Designing a nanobody against a Roadblock/LAMTOR2 domain protein

Charged side chains are comfortable in water, and covering them with another protein carries a cost. That is the problem posed by this Roadblock/LAMTOR2 domain-containing protein from Actinomycetota, whose largely helical site mixes many acidic residues with a few hydrophobic ones. Every structure and binding effect described here is computed rather than measured.

Target sequence: MYESAEKAFKEMLDISTDIDKAILYAGETVVTSNFPESLNAAMIAKGQQLAAMGDARAADMKSAPLTQLVVDAGCAGMVFFAREPKADGLAVLATGKKDSRIGLVFYDMKTCMRDAQEVEEEAEAEA

Starting nanobody: QVQLQESGGGLEQAGDSLRLSCAASGLTDKRDAIGWFRQAPGKEREFVAYIRIVSGRTYYTNSVKGRFTISRDNAKNTVYLQMNSLKPEDTAVYYCARSPNFENLRNEEEYDYWGQGTQVTVSS

Folding the sequences together gives this model.
């Protein structure tokens, strides 16, 4: 389970070159991260705060809960948040460059979360 | 522009092995994937296996798991399908194809460039 998620996370970082730091978490549990370990709890808390703000705005618009959010801080770069709509609190919070390709970053984060949930055995895939 | 050409097909006996090659040029996207499909006479084309070019992550249809292995040599821009323990049911024209993304890679509609195909025949 975590081994598959760590592999997916590493692939995301290799492919999505706009991402600097990211954390994959489930609820309040760190699955894997390239933030300094001392920051992981704070990053999860920030991701949960972003989700709650987005959910409130989505509810105001009679829409489904938030799945993706980007904070564009200009020269300081960007913060990306995405969560798996069907997974129990599975989400990614990431930081990226000021000129990040937003659509591609979200695509890569979504791919990471999907691959992290893959229950099919690697032995069958690698055979 | 993406170009794909299969090779390595032939006549084999059941239980033998055969390696197909897919020479692929123009793969410039980190999200490129190559899939192998096959079409037996009178049947619809079906998914066999795919590989994500950069990561090397693979997936196989159930009927070939444990017998077929897909791999790549990026230095030669070539994807291989190693087919071991061949069965008469593996007889088909084999196609390689490219997808520009990772969505629904078992679905042939996700592939935008196709090779011409190579015949594999497995006799009893």
């Amino acid at each position: 389970m975590y081994e598959s998620a760590e592999k997916a996370f590493k692939e995301m970082l290799d492919i999505s070159t706009d991402i600097d730091k990211a954390i994959l978490y489930a609820g309040e549990t760190v699955v894997t991260s390239n933030f300094p370990e001392s920051l992981n709890a704070a990053m999860i808390a920030k991701g949960q705060q972003l989700a709650a703000m987005g959910d409130a705005r989505a509810a105001d618009m009679k829409s489904a809960p938030l799945t993706q959010l980007v904070v564009d801080a200009g020269c300081a770069g960007m913060v990306f948040f995405a969560r798996e709509p069907k997974a129990d609190g599975l989400a990614v919070l990431a930081t990226g460059k000021k000129d990040s390709r937003i659509g591609l970053v979200f695509y890569d984060m979504k791919t990471c979360m999907r691959d992290a949930q893959e229950v099919e055995e690697e032995a069958e895939a690698e055979a | 522009q993406v170009q794909l050409q299969e090779s390595g097909g032939g006549l084999e006996q059941a239980g033998d092995s055969l390696r197909l090659s897919c020479a692929a040029s123009g793969l410039t996207d980190k999200r490129d994937a190559i899939g192998w499909f096959r079409q037996a006479p009178g049947k619809e084309r079906e998914f066999v296996a795919y590989i994500r070019i950069v990561s090397g992550r693979t997936y196989y249809t159930n009927s070939v798991k444990g017998r077929f292995t897909i791999s790549r040599d990026n230095a030669k821009n070539t994807v291989y399908l190693q087919m071991n323990s061949l069965k008469p049911e593996d007889t088909a024209v084999y196609y390689c194809a490219r997808s520009p993304n990772f969505e629904n890679l078992r679905n042939e509609e996700e592939y935008d460039y196709w090779g011409q195909g190579t015949q594999v025949t497995v006799s009893s």

At the start, binder Lys30 and Arg31 in CDR1 lie against target Ile15. Salt bridges join binder Arg31 to target Asp108, binder Arg52 and Arg57 in CDR2 to target Asp115, and binder Glu103 in CDR3 to target Arg114. Each trial mutates the parent, the best nanobody so far.

Trial 1. What does S55A+F102Y do to the starting design?

Prediction: It gives a better predicted binder, which becomes the parent. In a shifted pose, binder Ala55 in CDR2 only grazes target Glu11, where serine packed. Binder Tyr102 in CDR3 stays on target Thr111 but lacks phenylalanine's contact with target Ile15 and backbone hydrogen bond to target Tyr107. These losses do not explain the gain.

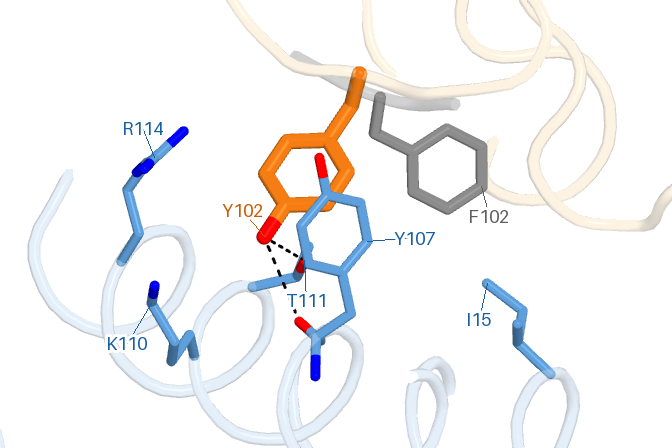
F102Y near target Ile15, Tyr107 and Thr111, with the old side chain gray, the new one orange and target residues blue. The close-ups each come from a single predicted structure, whose polar contacts are dashed; the discussion ignores those that don't recur across predictions.

Trial 2. How does K30M+R52N fare?

Prediction: It is far inferior by the score, with no reliable placement on the target. In the parent, binder Lys30 hydrogen-bonds to the backbone of target Asp14, and binder Arg52 pairs with target Asp115. Removing both positive charges probably suits this acidic surface poorly.

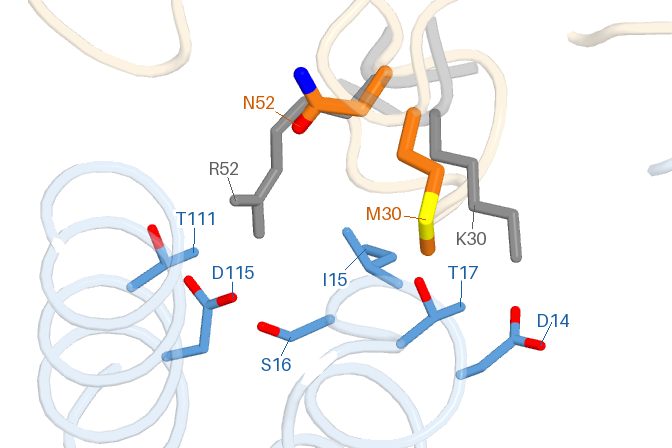
K30M+R52N laid onto the parent's pose, near target Asp14, Ile15 and Asp115.

Trial 3. What follows from A55S+N101F+N104G?

Prediction: The combination is computed to be favorable and is carried forward. Restored binder Ser55 hydrogen-bonds to target Glu11. In CDR3, binder Phe101 offers an aromatic ring to target Tyr107, where asparagine also packed, while binder position 104 still makes no lasting contact. As the pose shifts, binder Arg52 gains a salt bridge to target Glu11, and binder Tyr102 a hydrogen bond to target Asp108. No single mutation can take the credit.

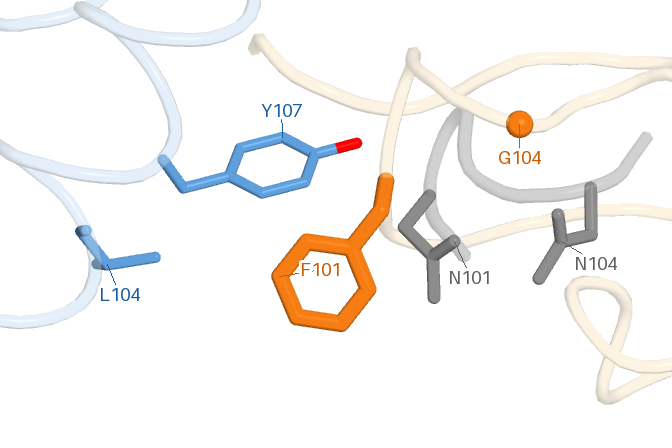
N101F+N104G with target Leu104 and Tyr107.

Trial 4. Does D32Y+R57I+F101N help or hurt?

Prediction: The variant is a much poorer predicted binder and cannot be placed with confidence. Isoleucine cannot reproduce the salt bridge from binder Arg57 to target Glu11, and the ring against target Tyr107 is gone. Binder Asp32 in CDR1 had no steady contact, though replacing it might disturb the loop.

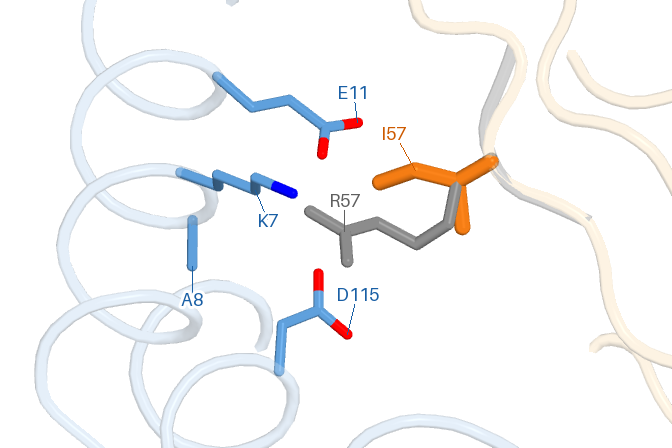
R57I laid onto the parent's pose, near target Glu11 and Asp115.

Trial 5. What happens with R52G+S55L+R57H, all in CDR2?

Prediction: The set is computed to be strongly unfavorable, leaving no trustworthy pose. The original side chains all made polar contacts with target Glu11, and the arginines also met target Asp115. These carboxylates probably lose their partners.

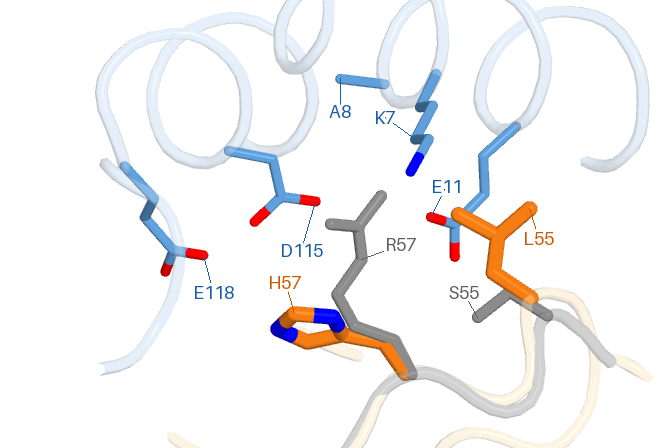
S55L+R57H laid onto the parent's pose, near target Glu11, Asp115 and Glu118.

Trial 6. How does R31W+R57N compare with the parent?

Prediction: By the score it is far inferior, and its placement is uncertain. Binder Arg31 rested on target Ile15 and Leu104 while pairing with target Asp108. Tryptophan offers hydrophobic surface without the charge, and asparagine removes another positive charge from CDR2.

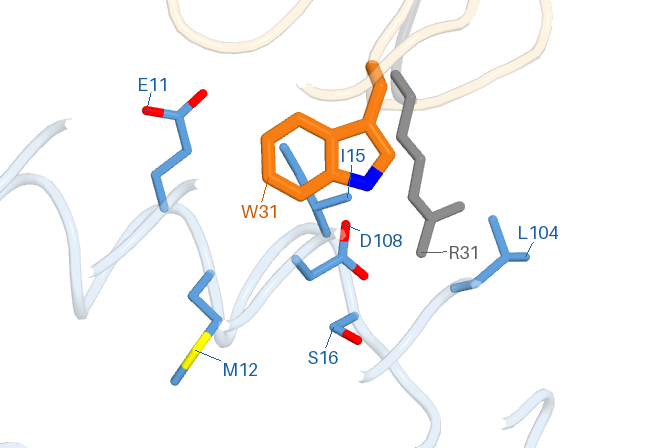
R31W laid onto the parent's pose, among target Ile15, Leu104 and Asp108.

Trial 7. What is the effect of R57G+Y59F in CDR2?

Prediction: A poorer predicted binder results. The pose moves, and binder Gly57 keeps neither the salt bridge to target Glu11 nor the packing on target Asp115. Binder Phe59 brushes target Glu122 and Ala123, where tyrosine had no steady contact, apparently too little to compensate.

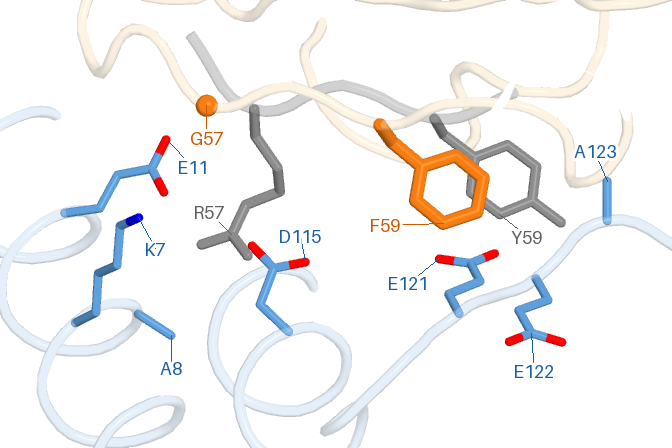
R57G+Y59F with target Glu11, Asp115, Glu122 and Ala123.

Trial 8. What about R52Y+S55L+E103R?

Prediction: This is computed to be highly unfavorable, and no convincing complex emerges. Binder Glu103 paired with target Arg114, so arginine there could turn attraction into repulsion. The CDR2 mutations also remove polar partners of target Glu11 and Asp115.

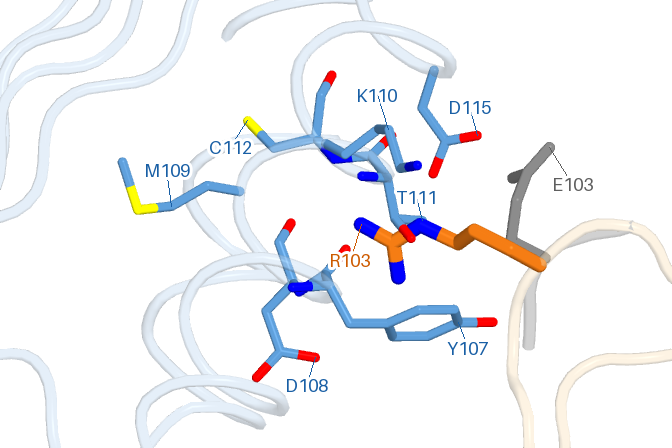
E103R laid onto the parent's pose, near target Tyr107, Lys110 and Asp115.

Trial 9. Where does R31Q+R52F rank?

Prediction: It is a far poorer predicted binder, without a dependable pose. Neither glutamine nor phenylalanine is charged, so the arginines' salt bridges to target Asp108, Glu11 and Asp115 cannot be reproduced.

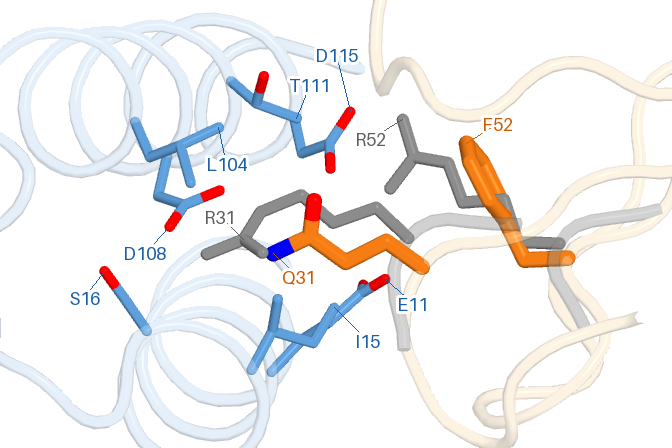
R31Q+R52F laid onto the parent's pose, near target Glu11, Asp108 and Asp115.

Trial 10. What does R52N+Y59L+Y102H bring?

Prediction: The variant is greatly inferior by the score, with its position unresolved. The salt bridges of binder Arg52 are again removed, and histidine may be too short to reach target Asp108 as binder Tyr102 did. Binder Tyr59 had no steady contact to lose.

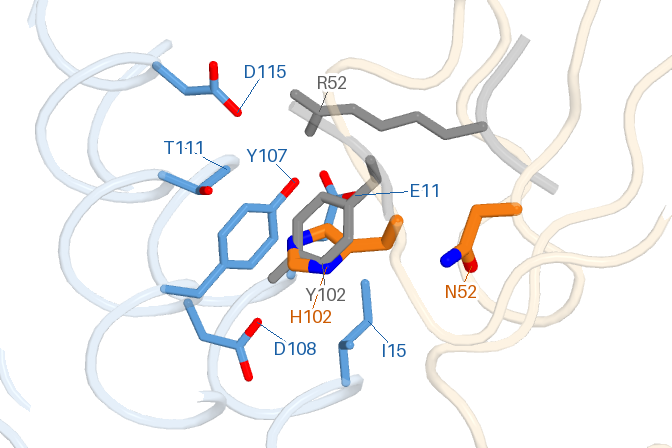
R52N+Y102H with target Glu11, Tyr107, Asp108 and Asp115.

Trial 11. How does R57W+T58D+Y102R turn out?

Prediction: It is computed to be unfavorable. Binder Trp57 lies against target Lys7, Ala8 and Asp115 but cannot pair with target Glu11, and binder Asp58 loses threonine's faint touch on target Glu121. Binder Arg102 forms salt bridges to target Glu11 and Asp108. However, the pose shifts, costing binder Lys30 its bond to target Asp14 and binder Glu103 its hold on target Tyr107. New salt bridges need not outweigh losses elsewhere.

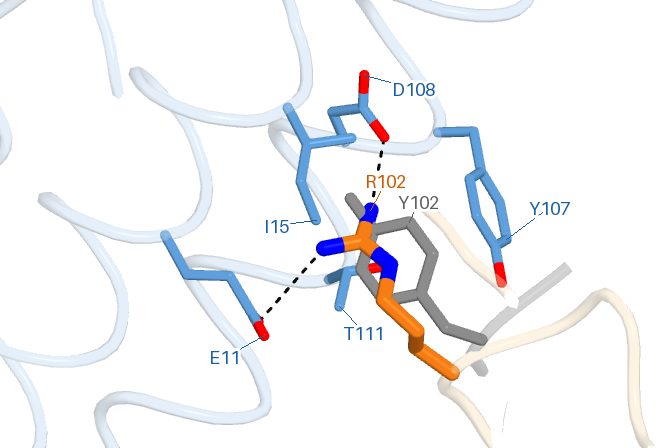
Y102R with target Glu11, Tyr107 and Asp108.

Trial 12. Does S55N+E103S help or hurt?

Prediction: The pair is inferior by the score. Binder Asn55 preserves the hydrogen bond to target Glu11, and binder Val54 gains contact with target Ile15. Binder Ser103, though, trades the salt bridge to target Arg114 for a hydrogen bond and loses packing on target Tyr107 and Arg114, plausibly the greater cost.

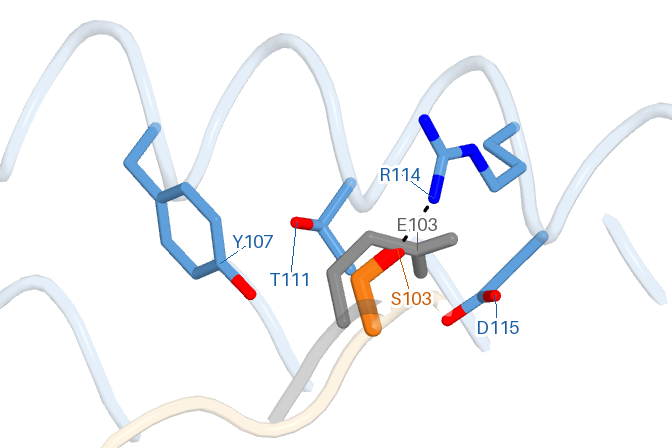
E103S with target Tyr107 and Arg114.

Trial 13. What comes of R31G+Y102G?

Prediction: It yields a much poorer predicted binder with no credible pose. Both original side chains covered target Ile15 and bonded to target Asp108. Glycine supplies neither side-chain function and may also loosen the loops.

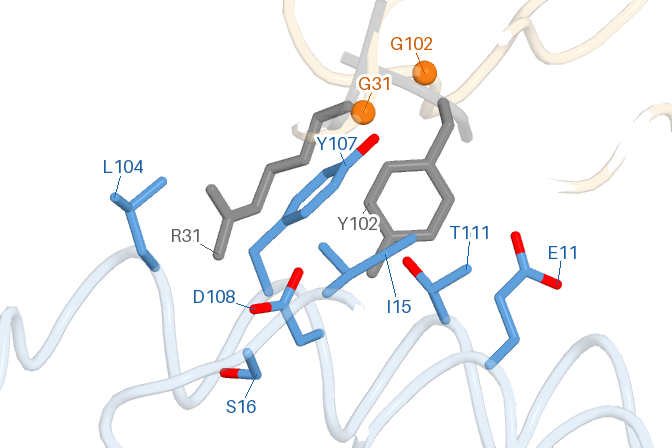
R31G+Y102G laid onto the parent's pose, near target Ile15, Tyr107 and Asp108.

Trial 14. How does R31V+R57K fare?

Prediction: The change is computed to be very unfavorable, with no reliable placement. Binder Val31 cannot pair with target Asp108. Lysine keeps the charge that faced target Glu11, which suggests the valine matters more, although lysine also lacks arginine's reach.

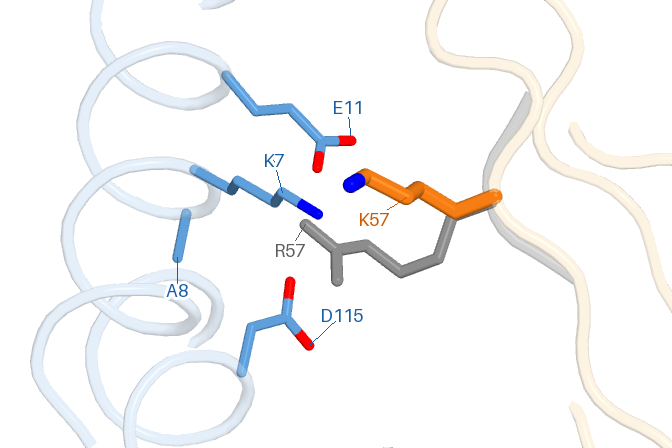
R57K laid onto the parent's pose, near target Glu11 and Asp115.

Trial 15. What does S99K+N107Q do in CDR3?

Prediction: It is far superior by the score and becomes the parent. Neither position contacts the target steadily, before or after. In the shifted pose, packing appears between binder Arg31 and target Tyr107, binder Val54 and target Ile15, and binder Phe101 and target Leu104. Binder Arg52 and Ser55 lose their polar bonds to target Glu11, and binder Tyr102 leaves target Ile15. The benefit seems indirect, perhaps through loop shape or added positive charge.

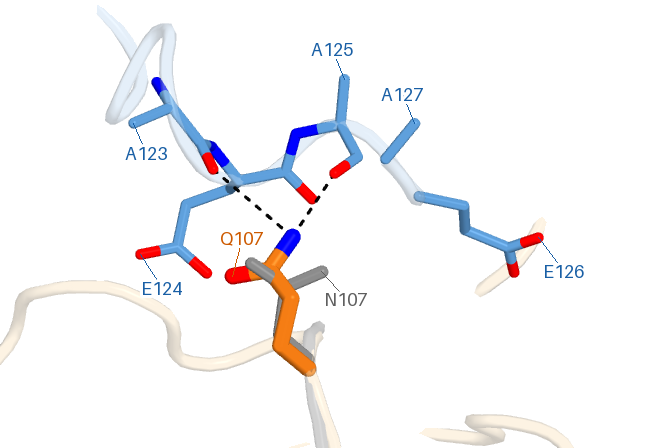
N107Q with the old binder laid onto the new pose, showing target Ala123 through Ala127.

Trial 16. What follows from F101N+Q107N?

Prediction: These reversions make a far poorer predicted binder. Binder Asn101 only grazes target Tyr107 and leaves target Leu104, while binder Glu103 loses its hydrogen bond to target Tyr107. Binder position 107 still has no steady contact. The missing ring is a likely cause, though neither mutation is isolated.

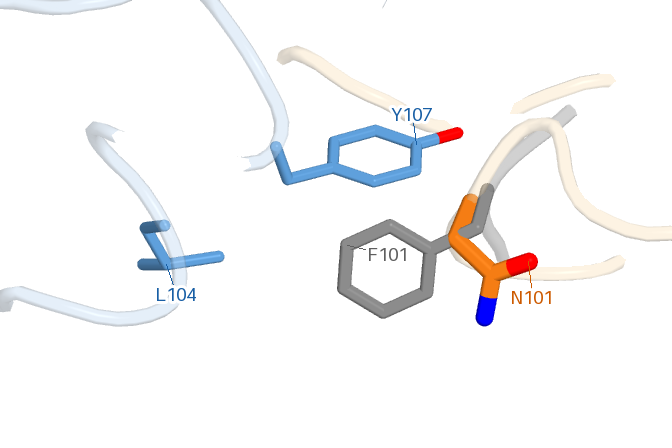
F101N with target Leu104 and Tyr107.

The best design is that of trial 15, carrying S99K+N101F+F102Y+N104G+N107Q. It is a far better predicted binder than the start, with a moderately confident modelled interface.

Final nanobody: QVQLQESGGGLEQAGDSLRLSCAASGLTDKRDAIGWFRQAPGKEREFVAYIRIVSGRTYYTNSVKGRFTISRDNAKNTVYLQMNSLKPEDTAVYYCARKPFYEGLRQEEEYDYWGQGTQVTVSS

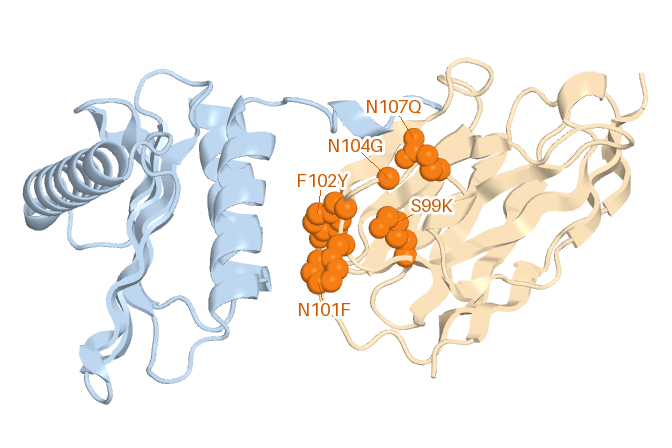
The final complex, with the target pale blue, the binder pale orange and side chains that differ from the start as orange spheres.

The predictions favor a binder that meets the target's acids with arginines: binder Arg31 at target Asp108, binder Arg52 at target Asp115, and binder Arg57 at target Glu11 and Asp115. They also favor covering the hydrophobic patches, with binder Lys30, Arg31 and Val54 on target Ile15, and aromatic binder Phe101 and Tyr102 across target Leu104, Tyr107 and Thr111. Small, polar Ser55 and acidic Glu103 complete the binder's interface, and its Lys99 and Gln107 are worth keeping together despite lacking steady contacts.

The predictions disfavor variants that replace those arginines, strip the CDR3 rings, or neutralize or reverse binder Glu103. Because mutations always come in groups here, each single-position preference remains an inference.